A helical minibinder and its variants against a bacterial Spx/MgsR protein

The starting design was a 94-residue minibinder that laid two helices against its target, a bacterial RNA polymerase-binding regulatory protein of the Spx/MgsR family.

Target sequence: MAIKIYQYSKCDTCRKAIKFLDSQGIDYEQIPIVESPPSQAELKQMLGYIKGQGGSLKNLFNTSGVQYREMGIASLLKEGLDEDEAIKLLSKSGKLIKRPFLLAQKDGRVGFNASDWTELLVE

Starting design: SSERIEELMERKRAEKHAMFAALRKIDTGVSEILDDIYDEIYARLGDSGKGKELVAEVEALMKQHKAIMDAAYAAAKAPFRATMRILRYLKANS

Folding the sequences together gives this model.
Amino acid sequence: MAIKIYQYSKCDTCRKAIKFLDSQGIDYEQIPIVESPPSQAELKQMLGYIKGQGGSLKNLFNTSGVQYREMGIASLLKEGLDEDEAIKLLSKSGKLIKRPFLLAQKDGRVGFNASDWTELLVE
Amino acid sequence: SSERIEELMERKRAEKHAMFAALRKIDTGVSEILDDIYDEIYARLGDSGKGKELVAEVEALMKQHKAIMDAAYAAAKAPFRATMRILRYLKANS
């Protein structure tokens, strides 16, 4: 089963995640998140994983990014942005999506933590 | 007996899984609070000099939180591995 990682080459955290995957000998498909953002189906799948981990819709967003600020996403979320509408926005702009964005067989992660990813992918 | 050792191994695996799940929830919860604080700084102060100053402080707190969680995950894993080595040895020599 292929592991997919949507990543941005200029993101330091993404580079660390790639080095981690390589160091563990894990086979994965690397996808440039800006040019080829996750599909709406993949975003819905990740939102489900995030909620199971105690997170929320906001965790899908790159909250430190320029597009997040310029589009007023924080205000939209505060006012109760519809999940389907949020997923549409995210699918249209990879710069809005939290990265690295990792999909494994029955789980996924946004953002990188070596110990957490080891528990998910290696053990 | 070998059955007793297997029971201990299963209990330790369950304990580790529960510990990692709890750590993940704490990690997520703190990250959400810091993200919310970041948004409030921007909403109230924008790109002002004071706003930039406070954003830098929140970013430093995010790095500190990550370092703490990295250490916590590592600390949870090492005793589990050591315990399992002991139990596997006992099983092989039972």
């Amino acid at each position: 089963m292929a592991i997919k990682i949507y990543q941005y080459s200029k993101c330091d955290t993404c580079r660390k995640a790639i080095k981690f995957l390589d160091s563990q000998g894990i086979d994965y498909e690397q996808i440039p998140i800006v040019e080829s953002p996750p599909s709406q189906a993949e975003l819905k799948q990740m939102l489900g994983y995030i909620k199971g981990q105690g997170g929320s819709l906001k965790n899908l967003f790159n909250t430190s990014g320029v597009q997040y600020r310029e589009m007023g996403i924080a205000s939209l979320l505060k006012e109760g942005l519809d999940e389907d509408e949020a997923i549409k926005l995210l699918s249209k702009s990879g710069k809005l999506i939290k990265r690295p964005f990792l999909l494994a067989q029955k789980d996924g992660r946004v953002g990188f933590n070596a110990s957490d990813w080891t528990e998910l992918l290696v053990e | 007996s070998s059955e007793r050792i297997e029971e201990l191994m299963e209990r330790k695996r369950a304990e580790k899984h529960a510990m990692f799940a709890a750590l993940r929830k704490i990690d997520t919860g703190v990250s959400e609070i810091l993200d919310d604080i970041y948004d409030e700084i921007y909403a109230r102060l924008g790109d002002s000099g004071k706003g930039k100053e406070l954003v830098a402080e929140v970013e430093a707190l995010m790095k500190q939180h990550k370092a703490i969680m990295d250490a916590a995950y590592a600390a949870a894993k090492a005793p589990f591995r050591a315990t399992m080595r002991i139990l596997r040895y006992l099983k092989a020599n039972s």

The binder's first helix ran from the target's acidic D116 and E119, past the loop residues G54 and S56, to its basic K58, R69 and K78. The second helix lay along the target from N113 to E123. All structures, and all verdicts on whether a mutation helped, hurt or preserved binding, were computed rather than measured. Each variant was made from and compared with the working design, meaning the best one so far.

The first variant carried Y42→W, at a first-helix tyrosine that rested against the target's R69. With this mutation, the binder was predicted to hold the target about as firmly. Tryptophan met the same arginine, suggesting that either ring could serve, and the tyrosine stayed.

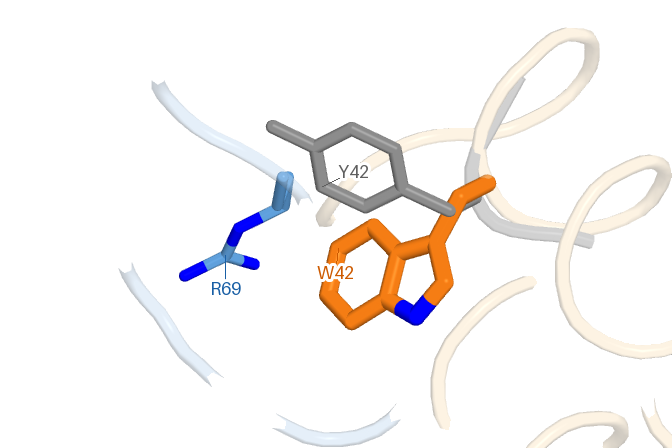
Y42→W beside the target's R69, with the old side chain in gray, the new one in orange and the target residue in blue. Dashes in these pictures mark polar contacts in a single prediction; the text goes by what most predictions agree on, which may be fewer bonds.

D39→F replaced a first-helix aspartate that formed a salt bridge with the target's K58, hydrogen-bonded to its Y68 and touched its A74. In this variant, the modelled interaction was weakened, and D39 was retained. The phenylalanine could not be placed reliably, but its ring could supply neither the charge nor the hydrogen bond.

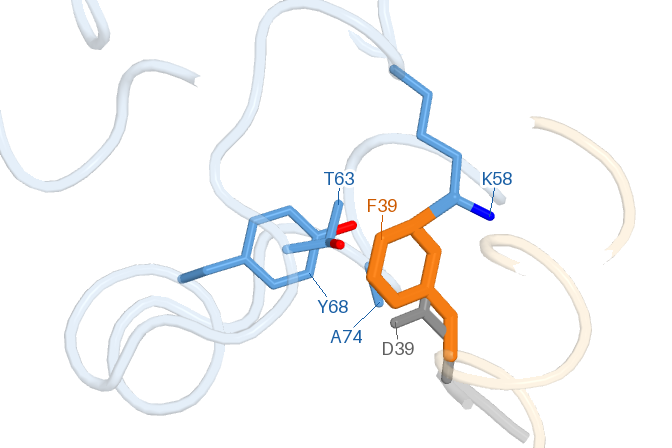
D39→F with the target's K58, T63, Y68 and A74.

K77→E reversed the charge of a second-helix lysine paired with the target's E123. The mutation seemed binding-neutral in the prediction and was not kept. The glutamate sat near the like-charged E123, while the target's E119 switched partners from the binder's K16 to R24. The lysine's salt bridge was probably worth little.

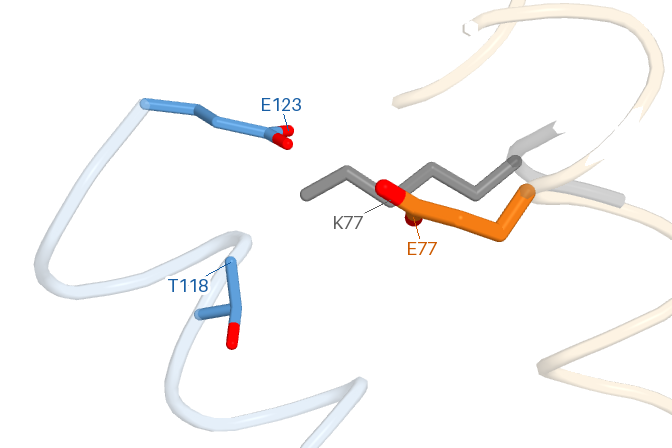
K77→E with the target's T118 and E123.

R24→H altered a first-helix arginine that bridged to the target's D116 and lay against its Q53 and similarly charged R109. With histidine, the binder was predicted to hold the target less firmly, so R24 stayed. The new side chain's position was uncertain; being shorter and mostly neutral, it may have been unable to replace the salt bridge.

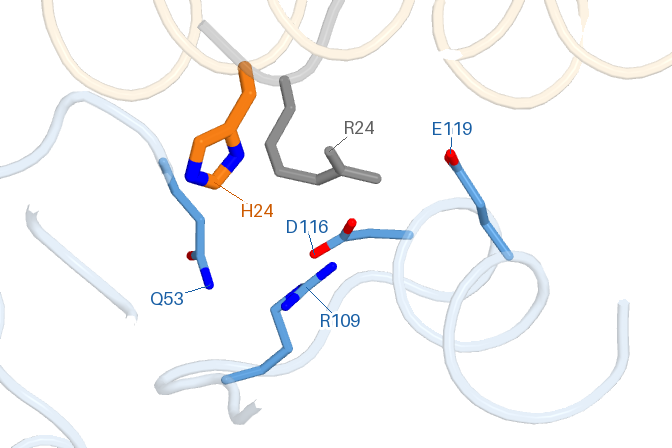
R24→H with the target's Q53, R109, D116 and E119.

K77→L exchanged the lysine paired with the target's E123 for a hydrophobic residue. In this variant, the computed interaction was strengthened, and it became the working design. Leucine settled against the target's S115 and T118, and this packing probably suited the site better than either charge. Elsewhere, the binder's F20, R24 and F80 gained contacts with the target's D116, E119 and E123, respectively, while the binder's K16, Y38 and Y73 lost a salt bridge, a hydrogen bond and a packing contact.

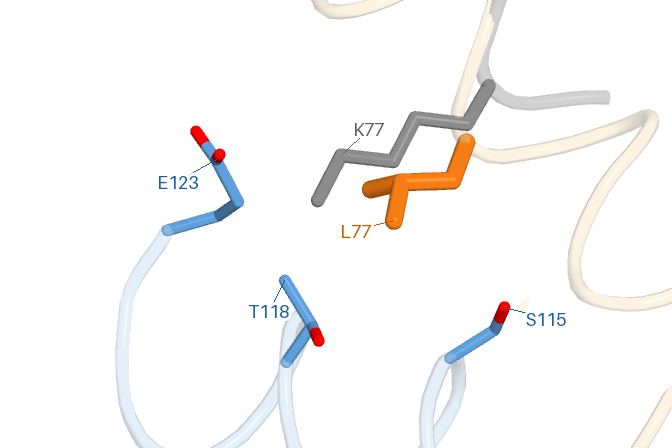
K77→L with the target's S115, T118 and E123.

Y73→A trimmed a second-helix tyrosine that lay against the target's N113 and D116. The prediction suggested that this hurt binding badly, and it was dropped. Alanine only grazed the target's S115, and the binder's L77 and F80 lost their packing, despite contacts gained elsewhere. A methyl group was probably too small to support this stretch of the interface.

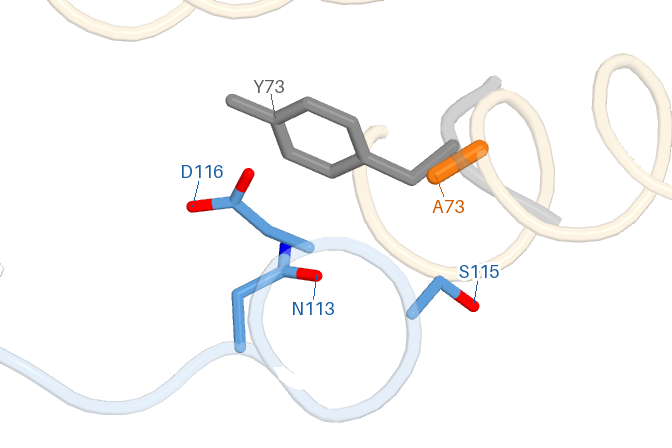
Y73→A with the target's N113, S115 and D116.

F20→T replaced a first-helix phenylalanine that pressed against the target's D116 and E119. With threonine, the binder was expected to hold the target far less firmly, and F20 remained. No dependable placement emerged, though a small polar residue would plausibly leave bare the surface that the ring had covered.

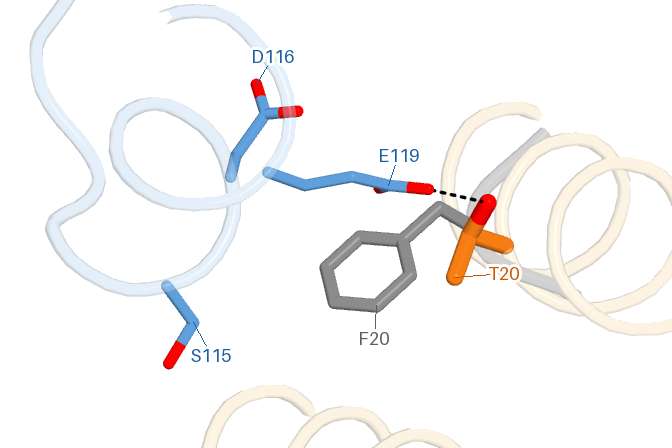
F20→T with the target's S115, D116 and E119.

R81→K changed a second-helix arginine that both touched the target's E123 and formed a salt bridge with it. The predicted interaction was preserved, and the working design was unchanged. Lysine kept the contact without the bridge, hinting that this charge pair contributed little.

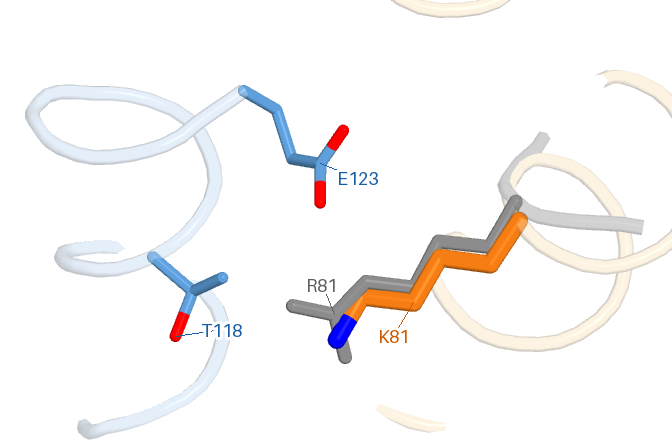
R81→K with the target's T118 and E123.

D35→V replaced a first-helix aspartate that by then only brushed the target's K58 and T63. It appeared binding-neutral in the model and was not adopted. Valine fitted more closely against both residues, so added contact did not by itself mean a predicted gain.

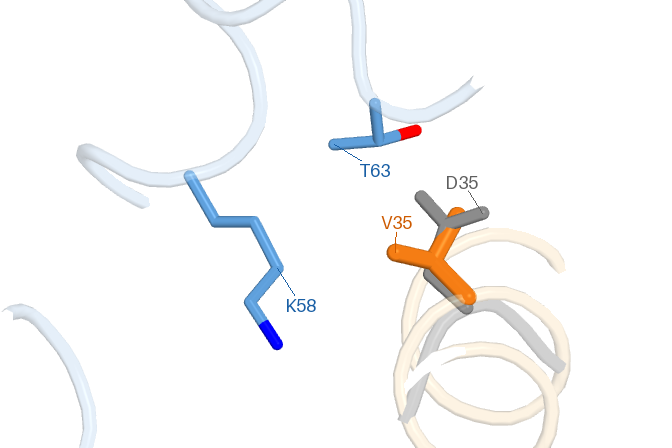
D35→V with the target's K58 and T63.

F80→R put a positive charge where a second-helix phenylalanine leaned on the target's E123. With arginine, the binder was predicted to hold the target less firmly, so F80 stayed. The arginine found no lasting partner on the target, apparently giving up the ring's packing without earning a salt bridge.

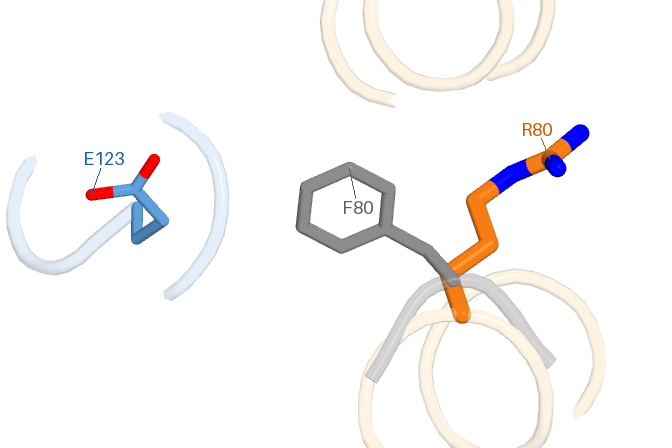
F80→R with the target's E123.

T28→Y enlarged a first-helix threonine that touched the target's loop residue G54. In this variant, the modelled interaction was greatly strengthened, and Y28 joined L77 in the working design. Tyrosine spread across the target's I50, Q53, G54, G55 and N59 and hydrogen-bonded to Q53. Glycines leave the backbone exposed, which probably let the broad ring lie close. The binder's R24 also regained contact with the target's Q53, and the binder's K66 hydrogen-bonded to the target's backbone at F112.

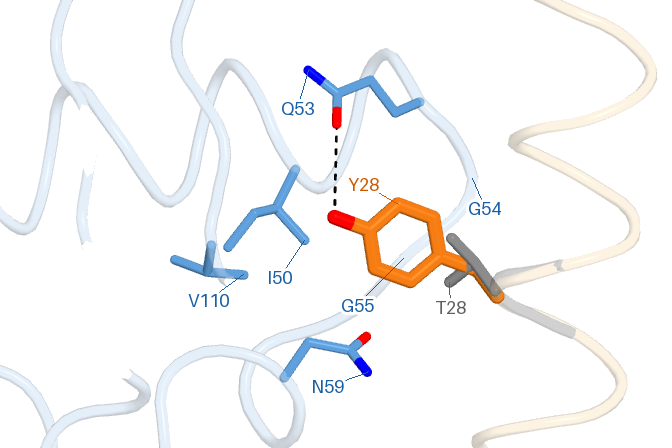
T28→Y with the target's I50, Q53, G54, G55, N59 and V110.

D39→Y replaced the aspartate that engaged the target's K58, Y68 and A74. By computation, it seemed to hurt binding severely, and it was rejected. Tyrosine lay against the target's A74 and K78 but made neither of the aspartate's polar bonds, and the binder's E32 lost its hydrogen bond to the target's S56. Together with D39→F, this suggested that aromatic bulk could not stand in for the carboxylate.

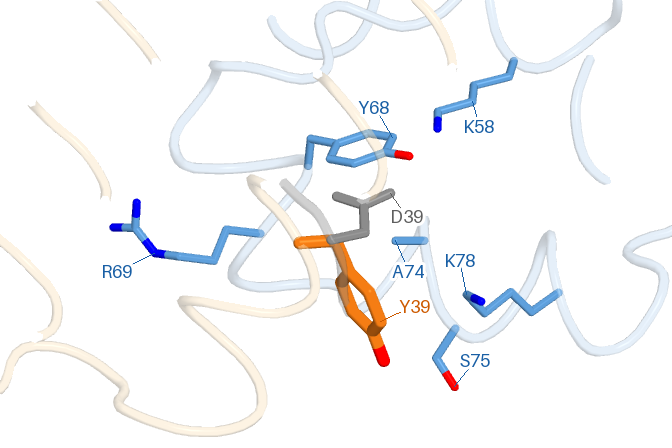
D39→Y with the target's K58, Y68, A74 and K78.

E40→Y removed a first-helix glutamate that formed a salt bridge with the target's K78. With tyrosine, the binder was predicted to hold the target just as firmly, and E40 was left in place. The ring made no persistent target contact, so this bridge appeared dispensable.

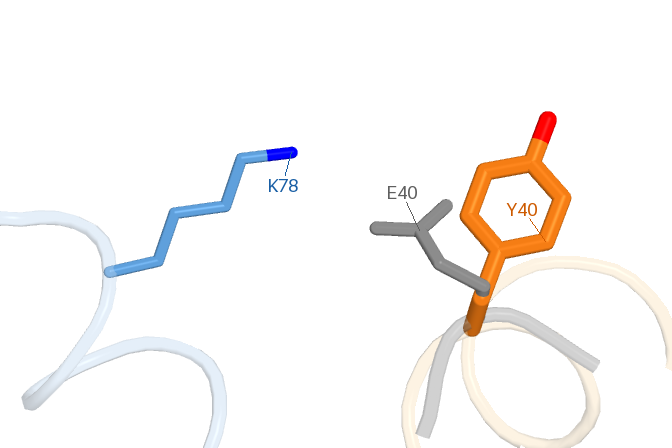
E40→Y with the target's K78.

Y73→F took the hydroxyl off the tyrosine resting on the target's N113 and D116. In this variant, the computed interaction was preserved, and Y73 stayed. Phenylalanine met the same residues, implying that the hydroxyl added little.

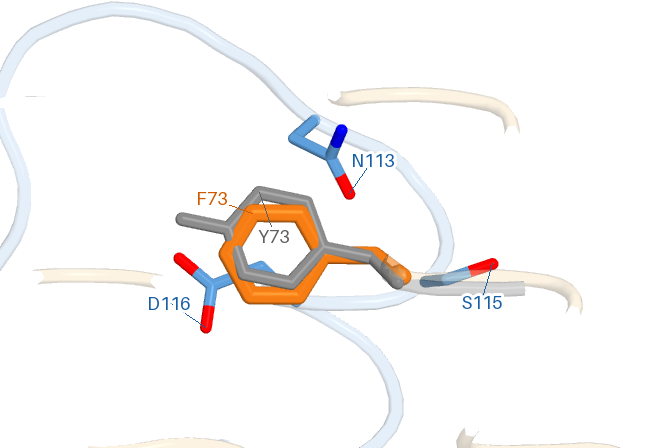
Y73→F with the target's N113, S115 and D116.

Y38→R replaced a first-helix tyrosine that now only skimmed the target's R69. It seemed to help predicted binding and was carried forward with Y28 and L77. Arginine hydrogen-bonded to the target's T63 and S64 and nestled against S64, while the binder's D35 gained packing with T63. A long, flexible hydrogen-bond donor probably reached this polar loop more readily than the rigid ring.

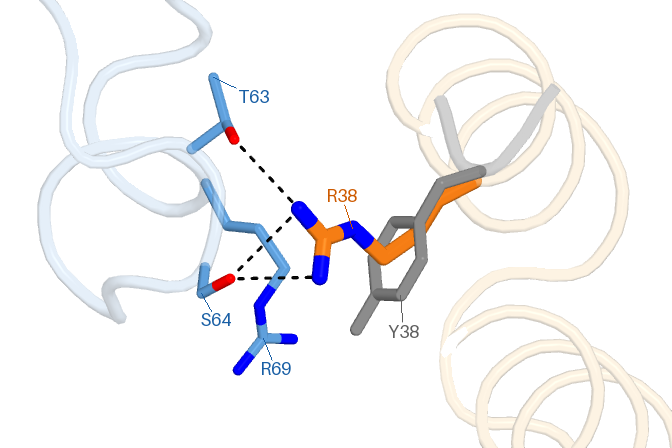
Y38→R with the target's T63, S64 and R69.

R81→K was then tried in the updated working design, where the arginine still bridged to the target's E123. With lysine, the binder was expected to hold the target about as firmly, and R81 remained. Lysine scarcely reached E123, while the binder's H17 gained a hydrogen bond to the target's E119. The bridge again looked optional.

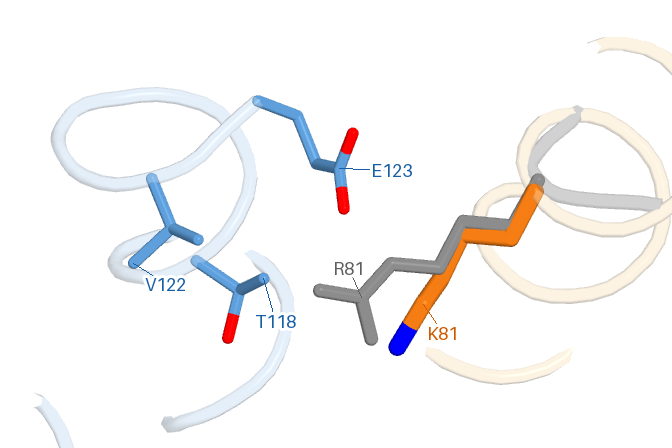
R81→K with the target's T118, V122 and E123.

F20→R introduced a positive charge where the binder's ring covered the target's D116 and E119. In this variant, the predicted interaction was greatly weakened, and F20 was kept. Arginine formed salt bridges with both acids, but the binder's R24 lost its own bridge to E119, and the binder's Y73 and L77 lost some packing. Complementary charge apparently could not replace the ring's fit.

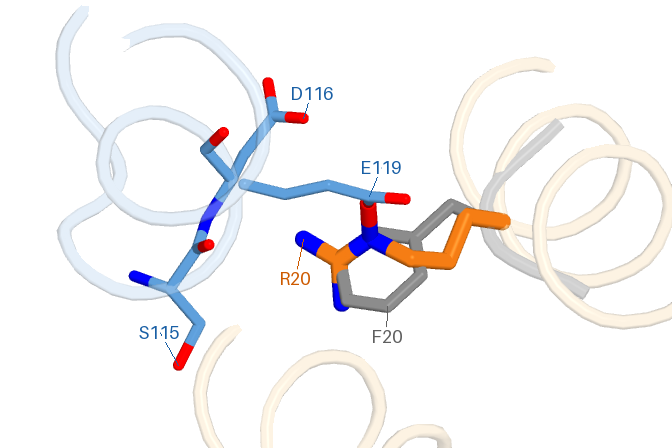
F20→R with the target's S115, D116 and E119.

F20→Q swapped the same ring over the target's D116 and E119 for a neutral amide. It appeared to hurt modelled binding badly and was set aside. Glutamine touched only E119, and the binder's D47 and F80 lost contacts with the target's R69 and E123, respectively. Like threonine and arginine, it probably lacked the broad nonpolar face that suited this site.

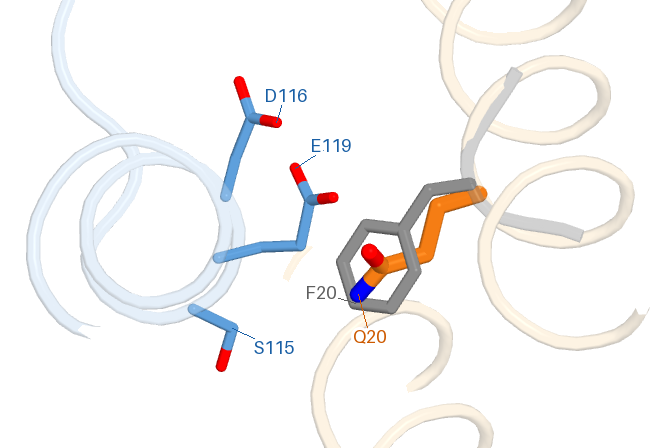
F20→Q with the target's S115, D116 and E119.

Y73→K placed a flexible, charged chain where tyrosine met the target's N113 and D116. With lysine, the binder was predicted to hold the target about as firmly, and the working design stood. Lysine made only glancing contact with the target's N113, S115 and D116, and the binder's K66 lost its bond to the target's backbone. These contacts did not explain the tolerance, though lysine's length may have supplied something alanine lacked.

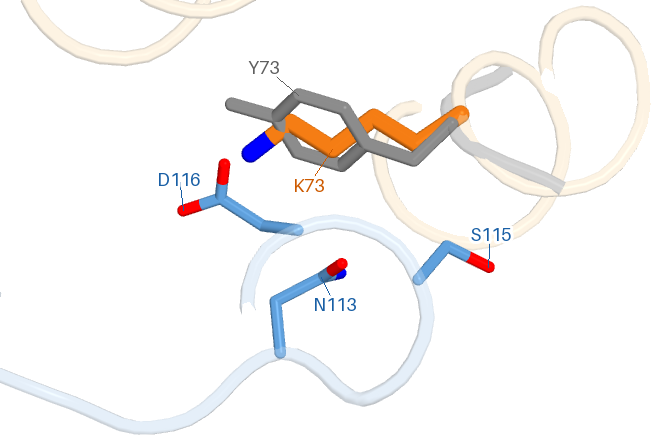
Y73→K with the target's N113, S115 and D116.

The best design overall carried T28→Y + Y38→R + K77→L. It was predicted to bind far better than the start, and its interface was modelled with confidence.

Final design: SSERIEELMERKRAEKHAMFAALRKIDYGVSEILDDIRDEIYARLGDSGKGKELVAEVEALMKQHKAIMDAAYAAALAPFRATMRILRYLKANS

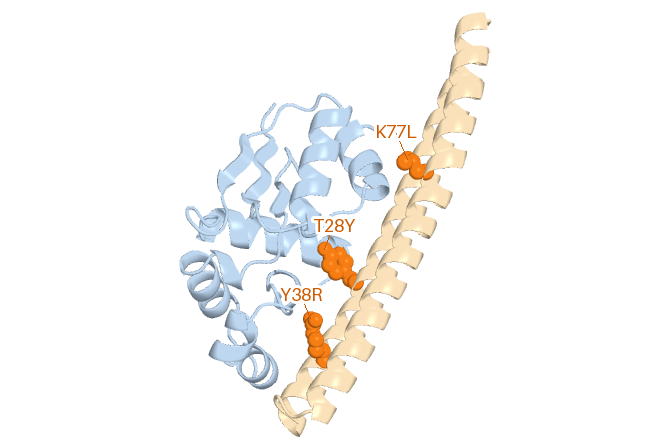
The final complex, with the target in pale blue, the binder in pale orange and the side chains from T28→Y + Y38→R + K77→L as orange spheres.

On the binder's first helix, the predictions favored phenylalanine at 20 over the target's D116 and E119, arginine at 24 to pair with those acids, and tyrosine at 28 across the target's glycine loop. They also favored arginine at 38 to hydrogen-bond with the target's T63 and S64, and aspartate at 39 for the target's K58 and Y68. On the second helix, they favored an aromatic or long side chain at 73, leucine at 77 against the target's S115 and T118, and phenylalanine at 80 against the target's E123.

Binder positions 35, 40, 42 and 81 tolerated the substitutions tried. The predictions argued against polar replacements at 20, histidine at 24, aromatic rings at 39, alanine at 73 and arginine at 80. Along the target's acidic C-terminal stretch, they preferred nonpolar packing at binder positions 20, 77 and 80 even to a complementary charge.